The target is a bacterial sugar phosphate isomerase/epimerase.

Target sequence: MKIGVITSSFRLETRRALETAREIGADGVQLPAVGGDLDPQSLTRTGRQNLLHVLDSLGLEISALCGDLGGGGFVDPADIEWRIERTKQILDLSIDLKTPIVTTHIGVIPQDRDNPSWQTMQEALKELADYAAERECYLAAETGPEEPELMRKFIETVDSQGLKVNYDPANLVMRGFDPIAGVFSLRDYIVHTHAKDALGPDKGPEEVPLGEGDVSFPKYIRTLQENGYDGYLTVEREVGDNPVADIAKAVQFLRNLLARLNQ

Starting nanobody sequence: ELQLVESGGGLVQAGGSLTVSCAASGDISSLFAMGWSRQAPGKERELVAEIFIGGIINYADTVKGRFTISRDNAKNTLYLQMNSLKPEDTAMYYCAAQEHSSAGMYNHWGQGTQVTVSG

A model of the two together, with the target as the first chain:
Amino acid sequence: MKIGVITSSFRLETRRALETAREIGADGVQLPAVGGDLDPQSLTRTGRQNLLHVLDSLGLEISALCGDLGGGGFVDPADIEWRIERTKQILDLSIDLKTPIVTTHIGVIPQDRDNPSWQTMQEALKELADYAAERECYLAAETGPEEPELMRKFIETVDSQGLKVNYDPANLVMRGFDPIAGVFSLRDYIVHTHAKDALGPDKGPEEVPLGEGDVSFPKYIRTLQENGYDGYLTVEREVGDNPVADIAKAVQFLRNLLARLNQ
Amino acid sequence: ELQLVESGGGLVQAGGSLTVSCAASGDISSLFAMGWSRQAPGKERELVAEIFIGGIINYADTVKGRFTISRDNAKNTLYLQMNSLKPEDTAMYYCAAQEHSSAGMYNHWGQGTQVTVSG
Repeated sequence: MKIGVITSSFRLETRRALETAREIGADGVQLPAVGGDLDPQSLTRTGRQNLLHVLDSLGLEISALCGDLGGGGFVDPADIEWRIERTKQILDLSIDLKTPIVTTHIGVIPQDRDNPSWQTMQEALKELADYAAERECYLAAETGPEEPELMRKFIETVDSQGLKVNYDPANLVMRGFDPIAGVFSLRDYIVHTHAKDALGPDKGPEEVPLGEGDVSFPKYIRTLQENGYDGYLTVEREVGDNPVADIAKAVQFLRNLLARLNQ
Repeated sequence: ELQLVESGGGLVQAGGSLTVSCAASGDISSLFAMGWSRQAPGKERELVAEIFIGGIINYADTVKGRFTISRDNAKNTLYLQMNSLKPEDTAMYYCAAQEHSSAGMYNHWGQGTQVTVSG
């Protein structure tokens, strides 16, 4: 497993964030592809080539792009065509940047398959997932608002090789779901993970530093390994006044834990 | 910058009802989630109810069947109707919002309104 960081979590300009990721000892970065200088609508072909040269000079890989458009995801017919077109642009960017994974939040999957949102989400994600699969890319849905078994059933209903999972154990914990059981539910679909920790709904909910929450990181990482995951643990830190220091501690926590577990 | 202001807290007898409100400074219709958390003295904060964009609702088991979360998008206001109140419902009640799905969890908080259930 490799250790990554989300560059937007640093709250720094892009070049400085990349340099900081190298300085704190990350193997790779997840890049924000929406609304900034790395958005495919802003980043030119020459700019994409230059970004790859900068990453290579820093010895950094790209773990994934973040393609989250905000709002409710692929739920509202009024904006779904715009979301599809924007997500295709981000998938095209991922090809140019030689990384096959685009993460997003797809919306809240309804418990009842008869809810109209199920059909709306299924049709949109089928189109996007097939677009990604044709290009040997993945759209990776981030876990959070639903039980992992419900997400698995939804993904299987979409029935496309291009729809996968970005596994975030803290988002599950904050909604009262079991992040260990969720690995077993989603094991065939996990292509990227976020390293984040949190307190459950009866203690917050609240994002906390790695090792201080209800995600048992030693057991969680062993469970990922035993279920065949060998990808990134990408640090996400969304709170606090000192993001560089907090992310550096998280990278060191994961490095030490991996050293112990791989003995 | 989204601001959340709670109101409607107060003293109520056990078995009674109370509605608390949360006024938002901006459009709530585009927020990924809104919710109510509570904190009793000396205890951890507890999420009791949340409503997602698209209308999906979750409740904590401790309040299910007694509390109802709702929102009025035209008034940019979130509500919590609390029925069959018990002394253990005594807490500071906080309104919260998650602006984007990518925020991971609630990243905007109100200052709270006190609910006291006497017995």

Every structure and outcome here is computed, and none has been confirmed by experiment.

The first candidate carries N58H in the binder's CDR2 and is predicted to bind more weakly than the starting design, which remains the baseline. N58 has no steady contact with the target, and the variant cannot be placed reliably, so the contacts do not explain the loss.

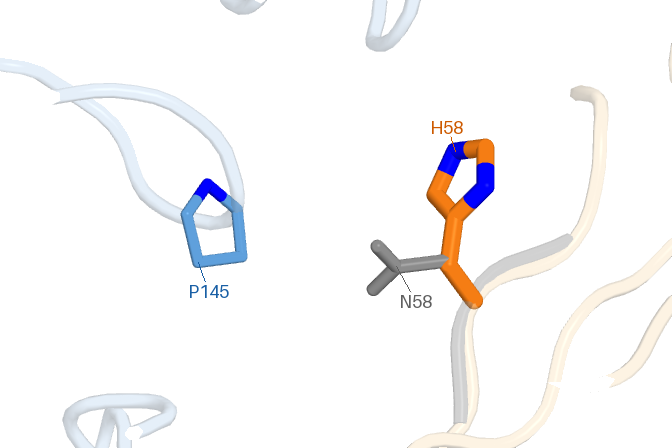
N58H laid onto the baseline pose near target P145, with the old side chain gray, the new one orange and the target blue. Each close-up shows one of several predicted models, with close polar atoms joined by dashes; the text follows the consensus of the predictions, so the two can differ.

Following A103G in CDR3, predicted binding is essentially unaltered, and the baseline stays. A103 only grazes target E238, which suggests that its methyl group contributes little, although the glycine variant's pose is uncertain.

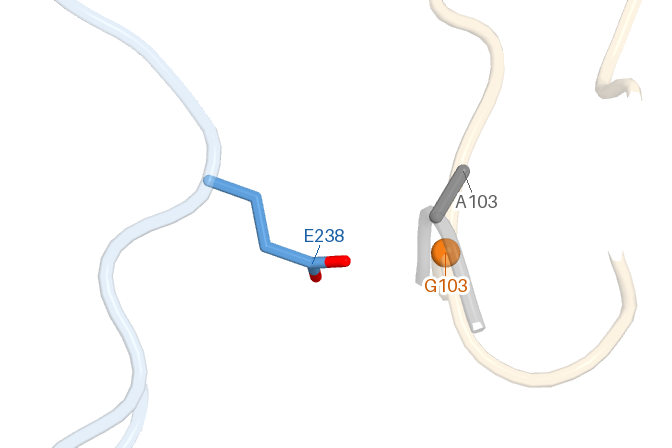
A103G laid onto the baseline pose beside target E238.

With S101W in CDR3, the binder is predicted to hold the target far more firmly. Serine hydrogen-bonds to target D68 and H105 and rests against H105. Tryptophan gives up the D68 bond, keeps both interactions with H105 and reaches target E142. The pose shifts, bringing binder N58 against target Q111. The large indole probably fills space that serine leaves empty while still offering a hydrogen-bond donor. This candidate becomes the baseline.

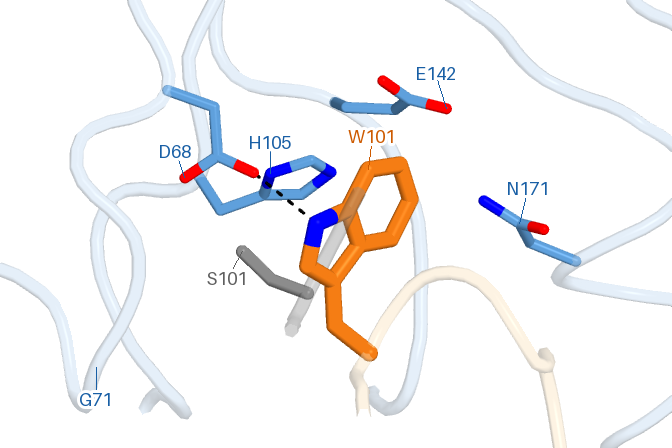
S101W among target D68, G71, H105, E142 and N171.

As a variant of this baseline, I56K in CDR2 is a far weaker binder in the prediction and is dropped. I56 sits against target V108 and P110, whereas the lysine variant finds no dependable pose. A charged side chain is probably a poor match for this nonpolar patch.

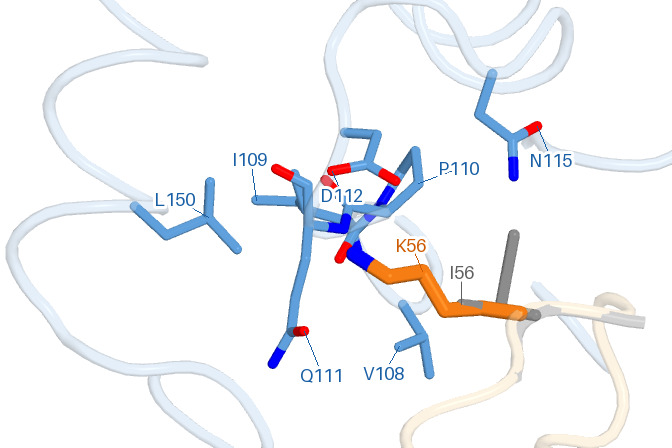
I56K laid onto the baseline pose near target V108, P110 and Q111.

The CDR3 mutant G104I should bind less avidly than the baseline, so glycine stays. G104 lightly brushes target N171, M174 and R175, while isoleucine lies against target E207. Binder S102 gains a hydrogen bond to target E238, but binder Q98 loses its bond to R175. The added bulk may rearrange the loop at a cost that the new contacts do not repay.

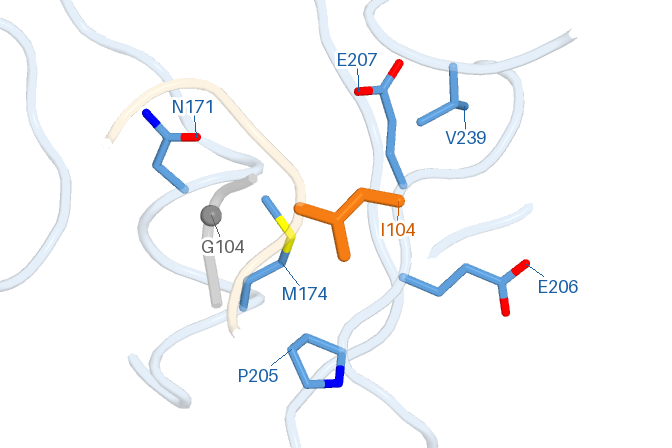
G104I with target N171, M174, P205 and E207.

Upon E50Y in CDR2, the complex is expected to form far less readily, and the change is discarded. E50 makes a salt bridge with target R175. The tyrosine variant has no reliable pose, plausibly because a bulky neutral ring cannot replace that charge pairing.

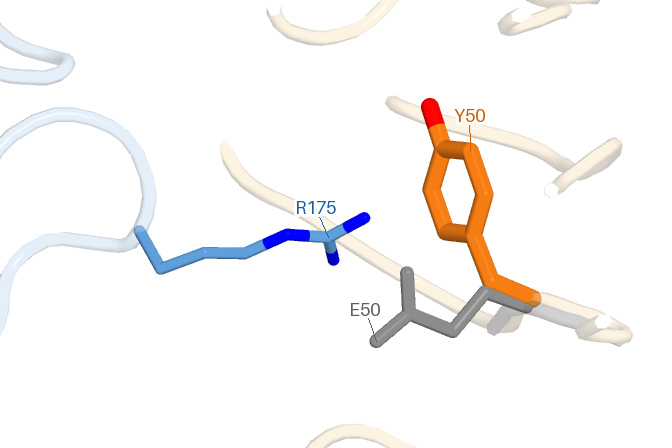
E50Y laid onto the baseline pose beside target R175.

Compared with the baseline, the CDR2 variant F52V is predicted to bind much more weakly and is set aside. The phenyl ring lies against target V108 and P145, and no convincing pose emerges with valine. Valine is also hydrophobic, but is probably too short to span those residues.

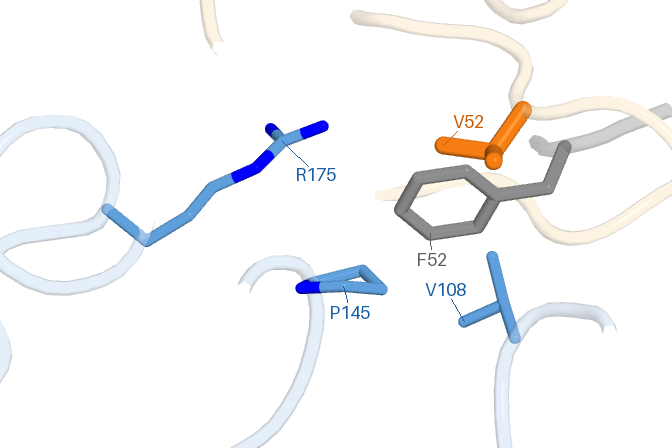
F52V with target V108, P145 and R175.

Following M105A in CDR3, modelled binding is about the same, and methionine is retained. M105 contacts target R175 and P205, while alanine contacts target M174 and P205. A small nonpolar group appears to be enough here.

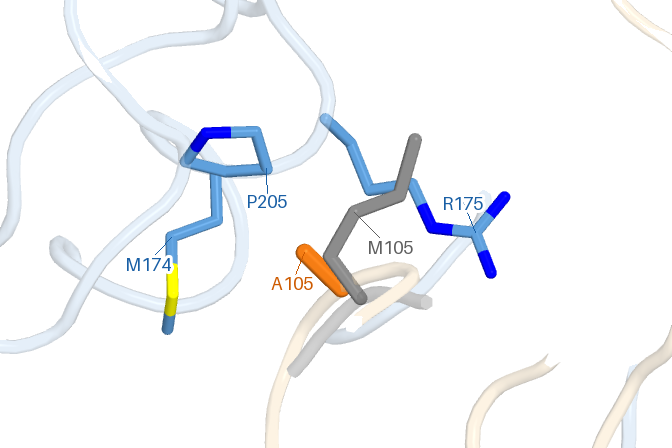
M105A with target M174, R175 and P205.

With E50D, the binder is expected to hold the target less firmly, so glutamate stays. The salt bridge to target R175 dwindles to a marginal contact, and binder F52 loses its packing against target P145. Aspartate keeps the charge but is one methylene shorter, which suggests that reach matters as well as charge.

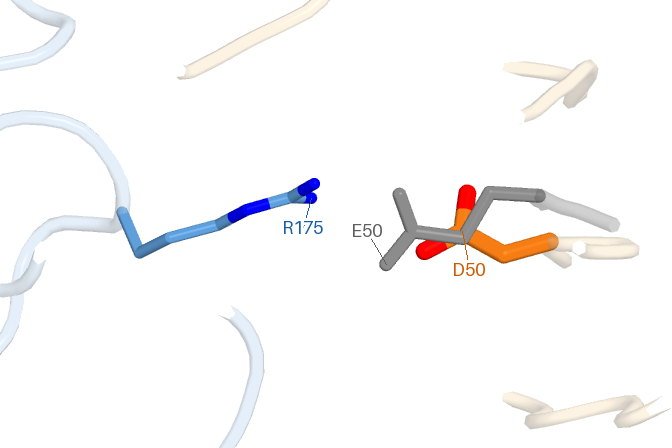
E50D beside target R175.

The F52W candidate is predicted to be a far weaker binder than the baseline and is not kept. Phenylalanine fits against target V108 and P145, but the tryptophan variant cannot be placed with confidence. Taken with valine, this points to a site that tolerates neither a much smaller nor a larger side chain.

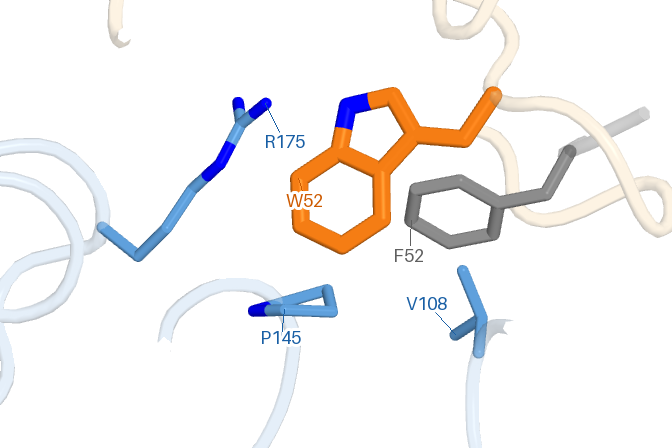
F52W with target V108, P145 and R175.

The CDR1 mutant F32V should bind more avidly than the baseline. F32 leans on target V108 and P145, whereas valine makes no steady target contact. Binder W101, however, now meets V108 and hydrogen-bonds to the backbone of target G71, and the backbone of binder S102 bonds to target K196. Binder N58 loses its contact with target Q111, and binder Q98 its bond to target R175. Removing the ring may give CDR3 room to settle, so that a residue helps by making way for its neighbors. F32V joins S101W in the baseline.

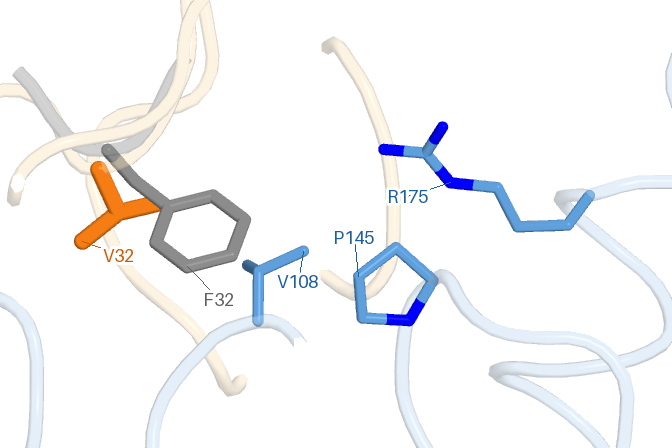
F32V with target V108, P145 and R175.

Upon F52D, the complex is predicted to form far less readily, and the baseline stands. The ring that covers target V108 and P145 is gone, and no trustworthy pose results. A short carboxylate probably supplies little packing and is costly to bury against nonpolar residues.

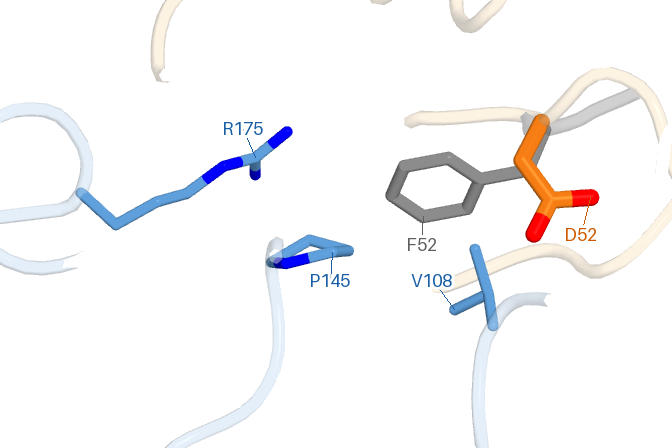
F52D laid onto the baseline pose near target V108, P145 and R175.

Against the baseline, the CDR2 variant I53H is computed to bind more weakly and is dropped. Both side chains lie on target G71 and G72. Histidine adds a hydrogen bond to the G72 backbone, and binder W101 gains contact with target G72 and G107. These gains do not explain the loss, though burying a more polar side chain may cost more than the bond returns.

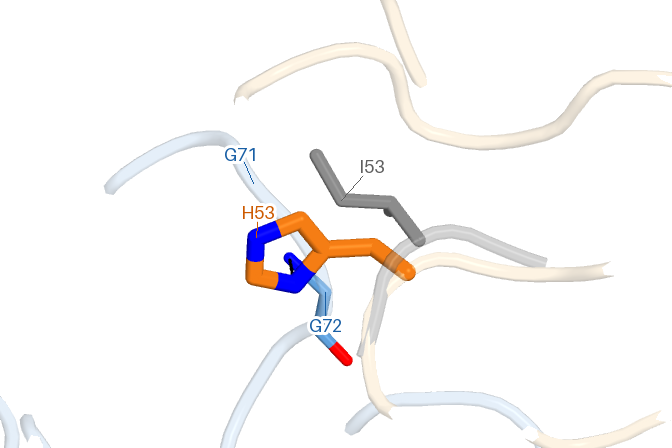
I53H beside target G71 and G72.

Following G54L in CDR2, predicted binding is greatly reduced, so glycine stays. G54 just skims target V75, and the leucine variant has no dependable pose. There may be no room for a large side chain, or the loop may need a backbone conformation that favors glycine.

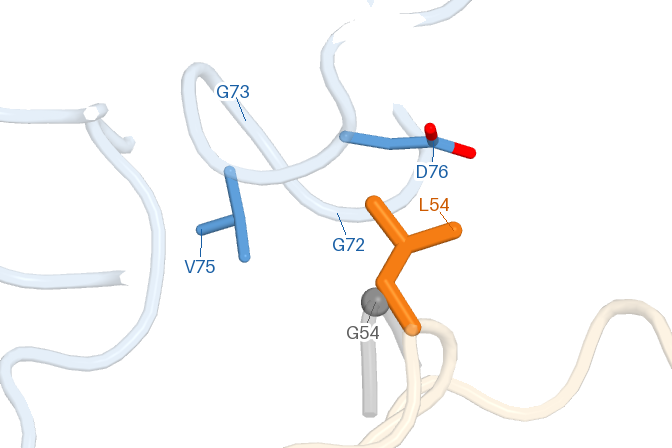
G54L laid onto the baseline pose near target G72, G73, V75 and D76.

With W101Y, the modelled binder holds the target less firmly, and tryptophan is kept. Tyrosine preserves the packing against target H105 and V108 and adds target G72, but lacks the hydrogen bond to the backbone of target G71. The indole's shape and the placement of its NH seem to matter beyond aromatic character alone.

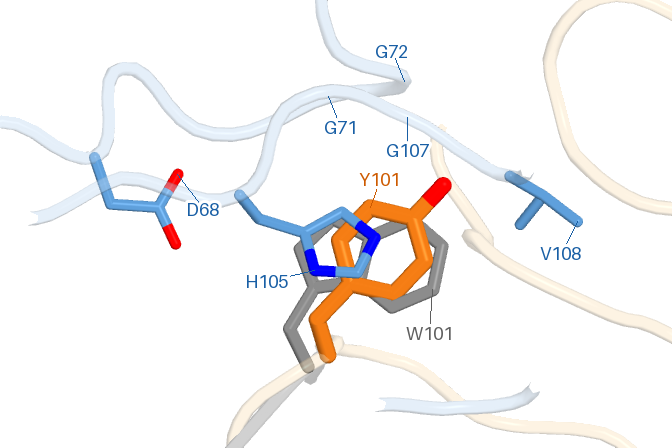
W101Y among target G71, G72, H105 and V108.

As a variant of the baseline that now includes F32V, I56K is again predicted to be a far weaker binder and is discarded. Isoleucine nestles against target V75, V108 and P110, while lysine lies against target D79 and W82 in a different pose. Both tests support the inference that the original patch disfavors lysine's charge.

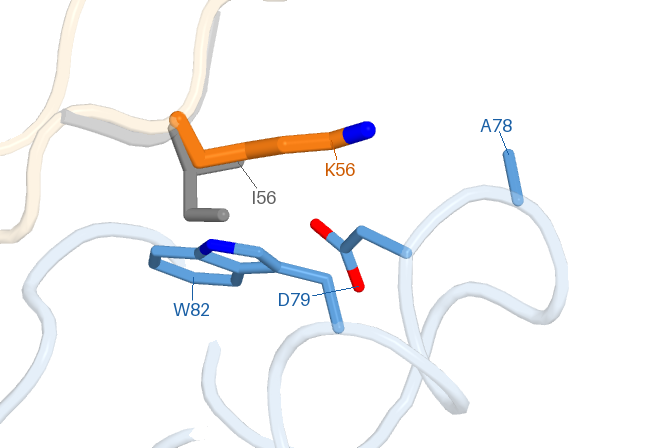
I56K near target A78, D79 and W82, with the baseline binder laid onto the new pose.

The CDR3 mutant S102E should bind about as well as the baseline, which is retained. Both residues contact target E238 and make a backbone hydrogen bond to target K196. Glutamate also brings its negative charge close to that of target D68, with no evident net penalty. The position may be tolerant because its hydrogen bond comes from the main chain.

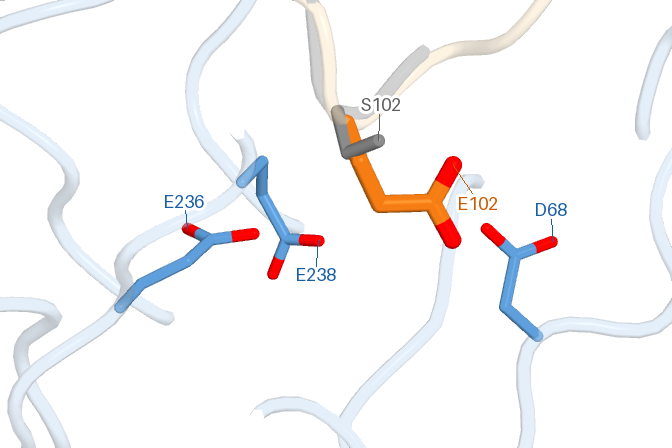
S102E with target D68, E236 and E238.

The best design overall carries F32V and S101W. It is predicted to bind far better than the start, with moderate confidence in the modelled interface.

Final sequence: ELQLVESGGGLVQAGGSLTVSCAASGDISSLVAMGWSRQAPGKERELVAEIFIGGIINYADTVKGRFTISRDNAKNTLYLQMNSLKPEDTAMYYCAAQEHWSAGMYNHWGQGTQVTVSG

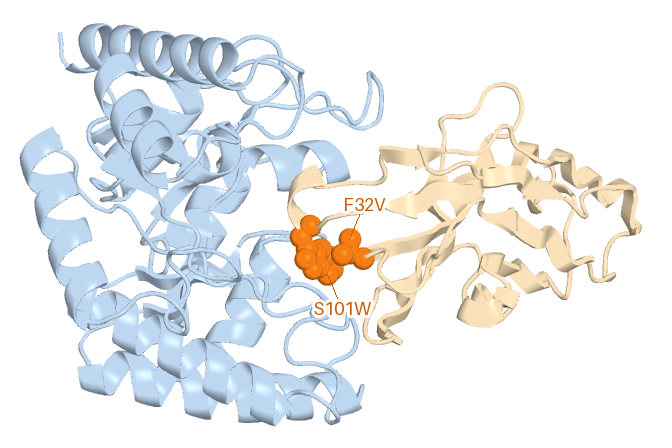
The final complex, with the target pale blue, the binder pale orange and the F32V and S101W side chains as orange spheres.

For this target, the predictions favor a nonpolar CDR2 face set against the target's loops: F52 on target V108 and P145, I53 on target G71 and G72, and I56 on target V75, V108 and P110. Beside that face, binder position 50 does best with glutamate, which has the charge and length to pair with target R175. In CDR3 they favor tryptophan at 101, lying against target H105 and V108 and bonding to the G71 backbone. With that tryptophan present, valine is preferred to phenylalanine at binder position 32.

Binder positions 102, 103 and 105 each tolerate the one substitution tried. Framework E44 sits near the like charge of target D202, but no candidate tests whether that matters. The predictions argue against aspartate or a different-sized hydrophobic residue at binder position 52, lysine at 56, histidine at 53 or 58, a shorter or neutral residue at 50, and bulky replacements for the glycines at 54 and 104.